# Reshaping a nanobody against ribosomal protein bL25

The starting design was a 123-residue nanobody modelled against the strands and adjoining loops of large ribosomal subunit protein bL25. Every structure and binding outcome described here was computed rather than measured.

Target: MFTINAMKRTSKGKGSNRRLRASNKFPAVIYGGKESAIPITLEQETLINIQKNIDFYREILKLVVDNQEIKVKVQAVQRHPFKPKFYHIDFIRI

Starting design: EVQLVESGGGLVQPGRSLTLSCAASGFDIGGYTMGWYRQAPGKQRELVAAINLIYTKYADSVKGRFTISRDNAKNSIYLQMNSLRPEDTALYYCAIIMASWEDIDGDDGDNYWGQGTQVTVSS

Numbering is sequential along each chain, and residues belong to the binder unless marked as the target's.

Val2, Phe27, Tyr32, Ile96 and Tyr112 gathered around target Pro81, in a loop, and Met98 lay against target Arg79, His80 and Tyr87. Along the strands, hydrogen bonds joined Thr33 to target Val77, Ala99 to target Gln78, and Ser100 and Trp101 to target Asp90.

## Mutant 1: Gln100

Scoring of glutamine in place of Ser100 put predicted binding below that of the starting design. This CDR3 serine had hydrogen-bonded to target Asp90, whereas the mutant could not be placed reliably. Glutamine may have been too long for the site. The starting sequence remained the working design.

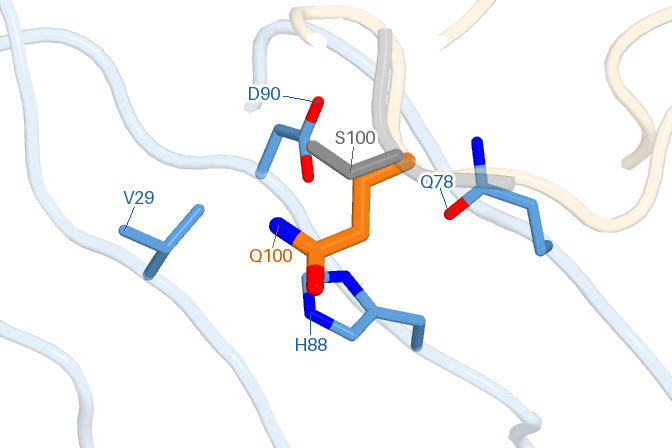
Glutamine (orange) in place of Ser100 (gray), with target Gln78, His88 and Asp90 (blue). Each close-up shows one of several predicted models, with close polar atoms joined by dashes; the text goes by what most predictions agree on, which may be fewer bonds.

## Mutant 2: Arg55, Pro102 and Tyr110

Arginine in place of Tyr55, proline in place of Glu102 and tyrosine in place of Asp110: a worse predicted binder. The old residues had contacted target Gln75, Tyr31 and Tyr87, respectively. No dependable pose emerged; proline might have distorted CDR3, but no single change could be blamed.

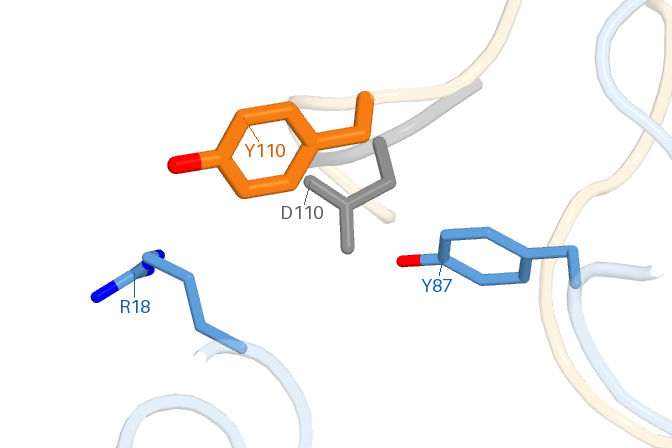
Tyrosine in place of Asp110, laid onto the earlier pose, with target Arg18 and Tyr87.

## Mutant 3: Leu102

Carrying leucine in place of Glu102, the binder was improved in predicted binding. Glutamate had rested against target Tyr31; leucine reached both Tyr31 and Val29 of the target, and Thr33 gained a backbone-to-backbone hydrogen bond with target Val77. A hydrocarbon side chain probably suited this nonpolar patch better than a charge. This became the working design.

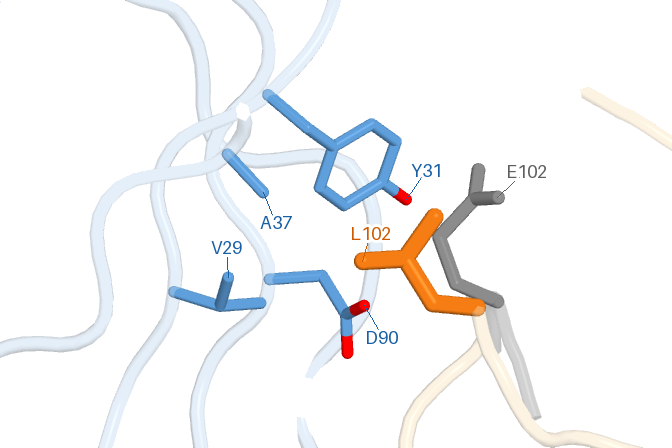
Leucine in place of Glu102, with target Val29 and Tyr31.

## Mutant 4: Val31, Asn33 and Ile102

With valine in place of Gly31, asparagine in place of Thr33 and isoleucine in place of Leu102, modelled binding was worse than that of the working design. The pose was uncertain. Disturbing Thr33's bonds to target Val77, or Leu102's fit against target Val29 and Tyr31, could have been responsible.

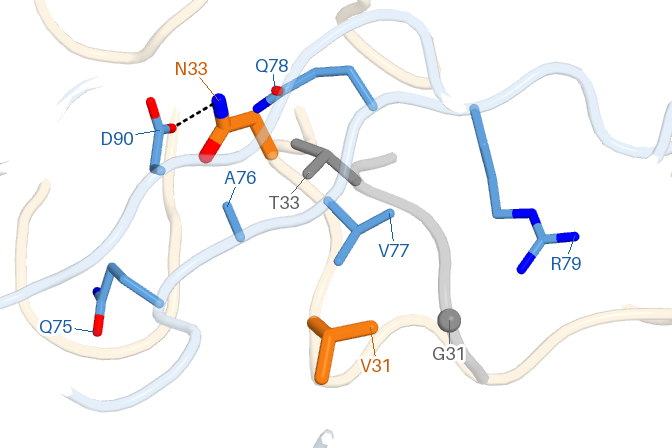
Asparagine in place of Thr33 and valine in place of Gly31, with target Val77 and Arg79.

## Mutant 5: Val31, Thr97 and Trp107

The mutant with valine in place of Gly31, threonine in place of Ile97 and tryptophan in place of Asp107 was predicted to be a far stronger binder. Glycine had only grazed target Val77 and Arg79, whereas valine packed against target Tyr57, in a helix. Binder Ile54 also gained contact with target Gln75.

Position 97 still scarcely reached target Gln78, and Trp107 gave up a salt bridge to target Lys14 without finding a steady partner. The added packing was a plausible explanation, although valine was never tested alone. All three changes were carried forward.

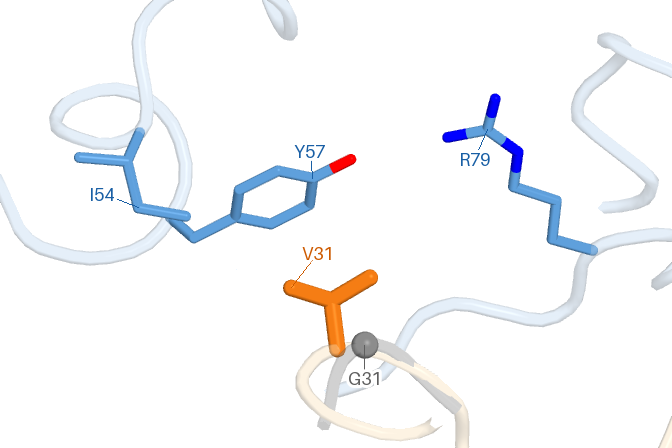
Valine in place of Gly31, with target Ile54, Tyr57 and Arg79.

## Mutant 6: Gly31, Leu33 and Ile97

Glycine in place of Val31, leucine in place of Thr33 and isoleucine in place of Thr97 put computed binding far below the working design's. No convincing pose was found. Glycine removed the side chain that met target Tyr57, and leucine lacked threonine's hydroxyl for bonding to target Val77; both losses may have mattered.

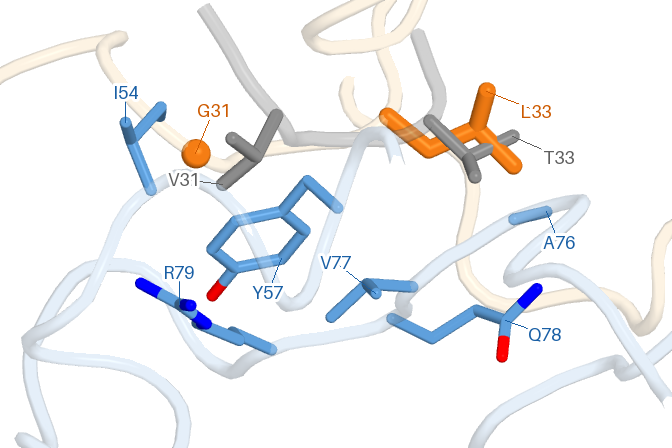
Leucine in place of Thr33 and glycine in place of Val31, with target Tyr57 and Val77.

## Mutant 7: Trp98 and Asn101

Tryptophan in place of Met98 and asparagine in place of Trp101: a far worse predicted binder. Met98 had fitted against target Arg79, His80 and Tyr87, and Trp101 against target Ala76. Without a reliable new pose, crowding at 98 and lost packing at 101 remained conjectures.

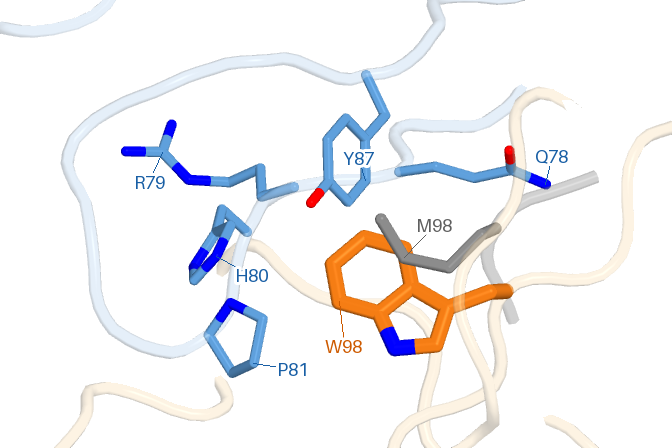
Tryptophan in place of Met98, with target Arg79, His80 and Tyr87.

## Mutant 8: Leu55

Carrying leucine in place of Tyr55, the binder was essentially unchanged in predicted binding. Both side chains lay against target Gln75, suggesting that this CDR2 contact did not require an aromatic ring. The working design kept tyrosine.

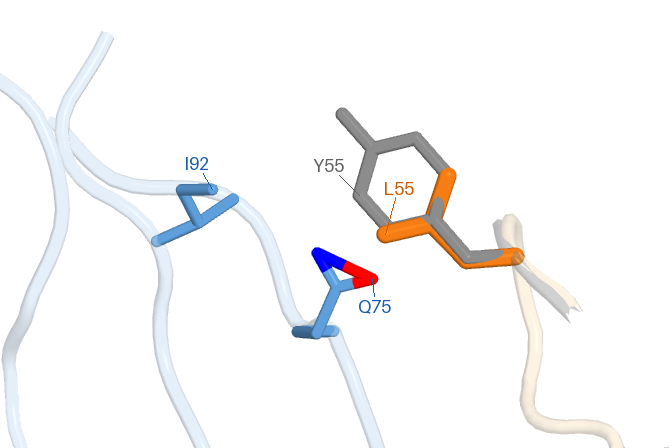
Leucine in place of Tyr55, with target Gln75 and Ile92.

## Mutant 9: Met54, Trp96 and Glu98

With methionine in place of binder Ile54, tryptophan in place of Ile96 and glutamate in place of Met98, expected binding was far worse than the working design's. The isoleucines had contacted target Gln75 and Pro81, respectively. The mutant's placement was unresolved, perhaps because added bulk and charge disrupted packing around the target loop.

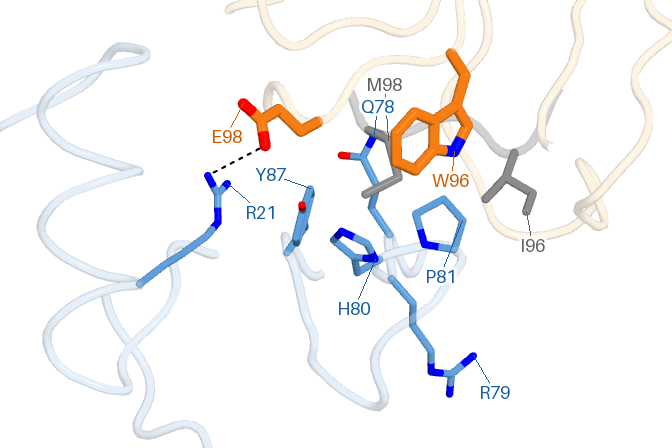
Glutamate in place of Met98 and tryptophan in place of Ile96, with target His80, Pro81 and Tyr87.

## Mutant 10: Glu32 and Arg55

Set against the working design, the mutant with glutamate in place of Tyr32 and arginine in place of Tyr55 was a stronger predicted binder. Position 32 lost contact with target Pro81 but gained a salt bridge to target Arg79 and a hydrogen bond to its backbone. Arg55 hydrogen-bonded to target Gln75, where tyrosine had only packed.

Phe27 and Asp28 also engaged target Arg79, while Met98 lost target His80. The new polar pairings plausibly outweighed the losses, and both changes were kept.

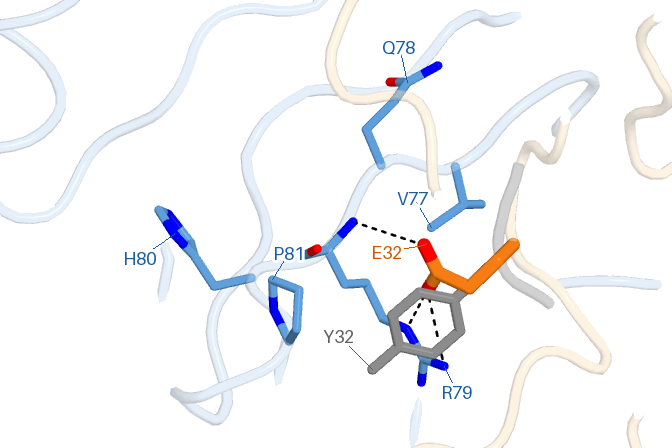
Glutamate in place of Tyr32, with target Arg79 and Pro81.

## Mutant 11: Tyr27 and Tyr102

Scoring of tyrosine in place of both Phe27 and Leu102 put predicted binding below the working design's. Tyr27 traded packing against target Arg79 for a hydrogen bond. Tyr102 gained contacts with target Ala37 and Asp90 but lost target Val29, and Asp110 lost its bond to target Tyr87. The gains apparently did not compensate.

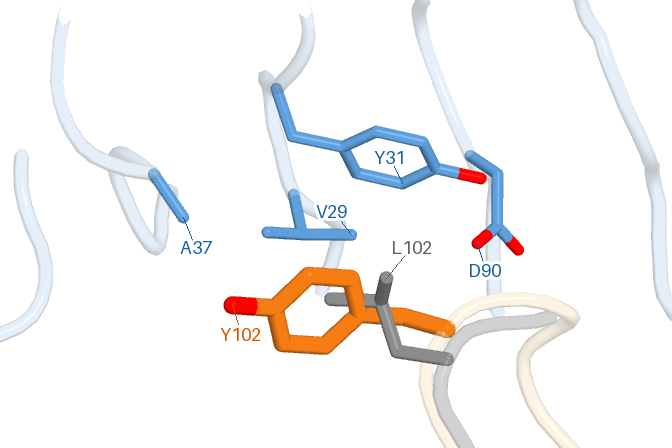
Tyrosine in place of Leu102, with target Val29, Tyr31, Ala37 and Asp90.

## Mutant 12: Asp32, Gln52 and Pro100

Aspartate in place of Glu32, glutamine in place of Asn52 and proline in place of Ser100: a far worse predicted binder. No trustworthy pose resulted. The shorter aspartate might have missed target Arg79, glutamine might have crowded target Gln75 and Ala76, and proline had no hydroxyl to offer target Asp90.

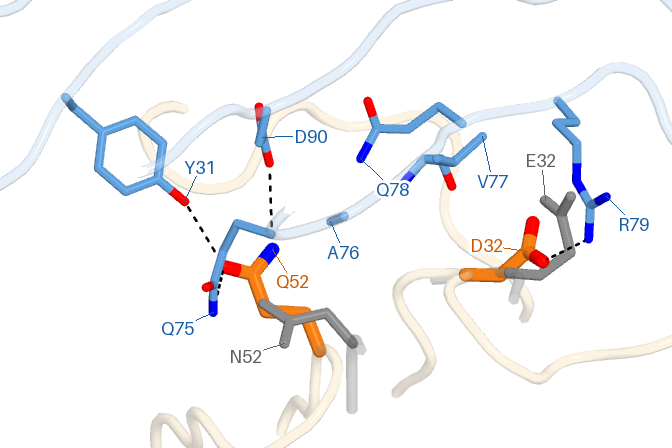
Glutamine in place of Asn52 and aspartate in place of Glu32, with target Gln75, Ala76 and Arg79.

## Mutant 13: Ile27 and Leu31

Carrying isoleucine in place of Phe27 and leucine in place of Val31, the binder was impaired in modelled binding. Leu31 kept target Tyr57 and reached target Arg79, but positions 27 and 28 both lost that arginine. Branched isoleucine may have been a poor substitute for the flat ring.

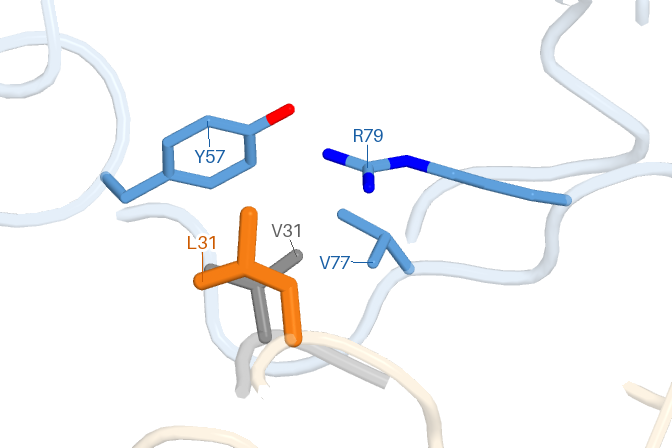
Leucine in place of Val31, with target Tyr57, Val77 and Arg79.

## Mutant 14: Ile27, Phe53 and Val102

With isoleucine in place of Phe27, phenylalanine in place of Leu53 and valine in place of Leu102, predicted binding was far worse than the working design's. Leu53 had nestled against target Tyr57, Val74 and Gln75, pairing backbones with the last. Three packing sites changed together, and the uncertain pose left the cause open.

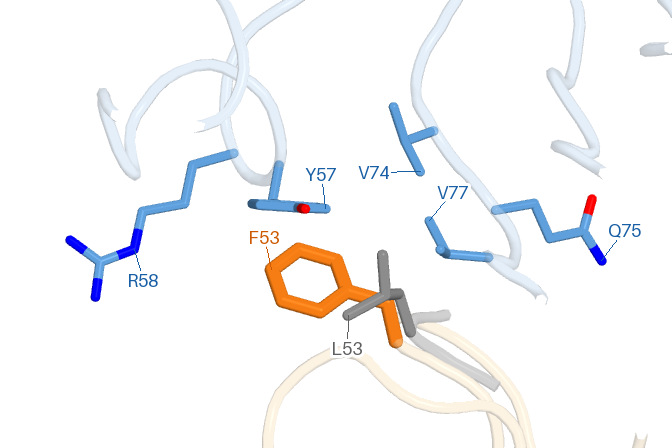
Phenylalanine in place of Leu53, with target Tyr57, Val74 and Gln75.

## Mutant 15: Leu27, Phe53 and Leu54

The mutant with leucine in place of Phe27, phenylalanine in place of Leu53 and leucine in place of binder Ile54 was a far weaker predicted binder. Both new leucines merely brushed the target. Phe53 still met target Tyr57 and Val74 but lost the backbone bond to target Gln75, suggesting that its bulk displaced CDR2. Glu32 also lost its bond to the backbone of target Arg79.

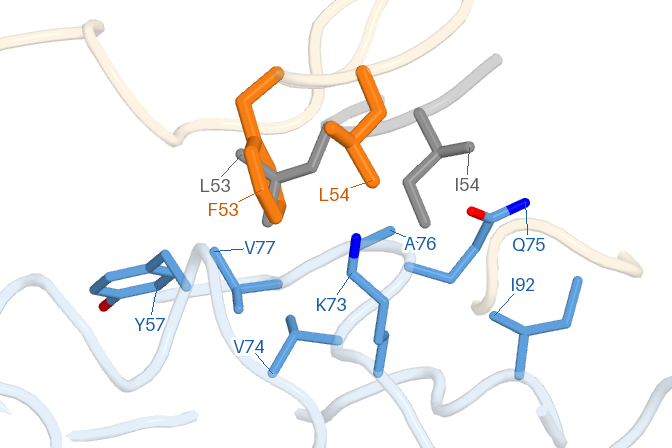
Phenylalanine in place of Leu53 and leucine in place of binder Ile54, with target Tyr57, Val74 and Gln75.

## Mutant 16: Met100, Lys110 and Phe112

Methionine in place of Ser100, lysine in place of Asp110 and phenylalanine in place of Tyr112 put computed binding far below the working design's. The mutant had no well-defined pose. Replacing the hydrogen-bond partners of target Asp90 and Tyr87 was a possible cause, although Tyr112's packing against target Pro81 and Phe82 might also have suffered.

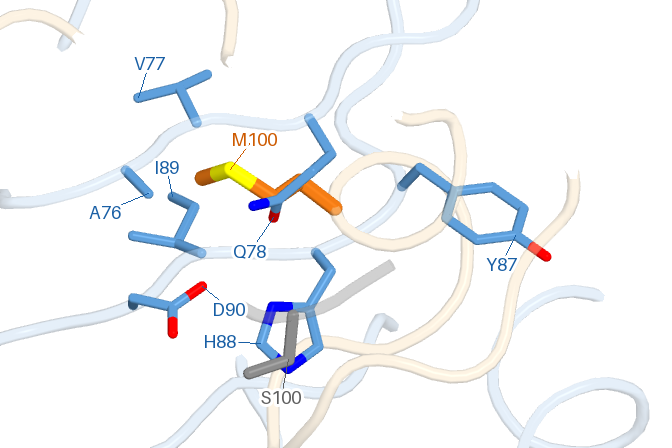
Methionine in place of Ser100, laid onto the earlier pose, with target Gln78, His88 and Asp90.

## Mutant 17: Tyr32, Gly52 and Asp107

Tyrosine in place of Glu32, glycine in place of Asn52 and aspartate in place of Trp107: a better predicted binder. Tyr32 gave up the salt bridge and again lay against target Arg79 and Pro81, while Phe27 and Asp28 lost that arginine. Asp107 hardly reached target Lys14.

Gly52 surrendered asparagine's packing, but the backbones of binder Ile54 and Arg55 gained hydrogen bonds to target Gln75, and Thr33 met target Ala76. Glycine may have let CDR2 settle against the strand, although its effect was not isolated. All three changes were kept.

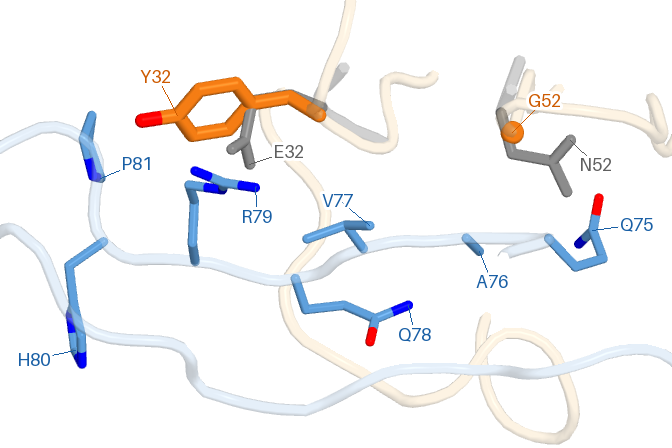
Tyrosine in place of Glu32 and glycine in place of Asn52, with target Gln75, Arg79 and Pro81.

## The final design and the target's preferences

Mutant 17 was the best overall, with a confidently modelled interface and far better predicted binding than the start. It differed from the start by Val31, Gly52, Arg55, Thr97 and Leu102.

Final design: EVQLVESGGGLVQPGRSLTLSCAASGFDIGVYTMGWYRQAPGKQRELVAAIGLIRTKYADSVKGRFTISRDNAKNSIYLQMNSLRPEDTALYYCAITMASWLDIDGDDGDNYWGQGTQVTVSS

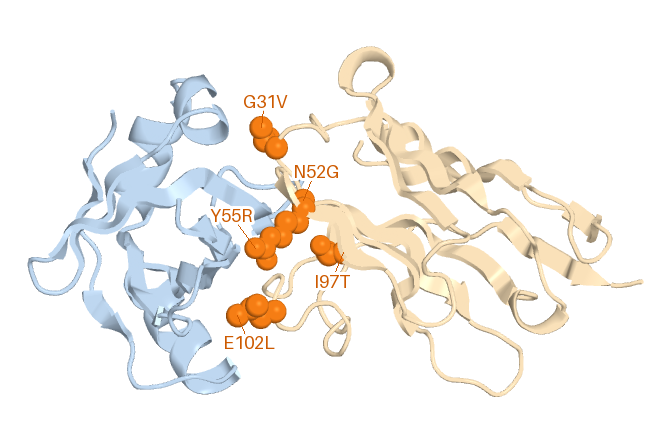
The final complex, with the target pale blue, the binder pale orange and side chains differing from the start as orange spheres.

The predictions favored aromatic and nonpolar side chains at 27, 32, 96, 98 and 112 around the target's Pro81 loop, though glutamate was also accommodated at 32. They favored modest aliphatic residues elsewhere: Val31 and Leu53 against target Tyr57, and Leu102 against target Val29 and Tyr31. Along the strands, they favored hydrogen bonds from CDR2 to target Gln75, Thr33 to target Val77, Ser100 and the Trp101 backbone to target Asp90, and Asp110 to target Tyr87.

They disfavored enlarging Ser100 and, on the less certain evidence of combined changes, replacing Phe27, Thr33, Met98 or Asp110, or putting an aromatic ring at 53 or 102.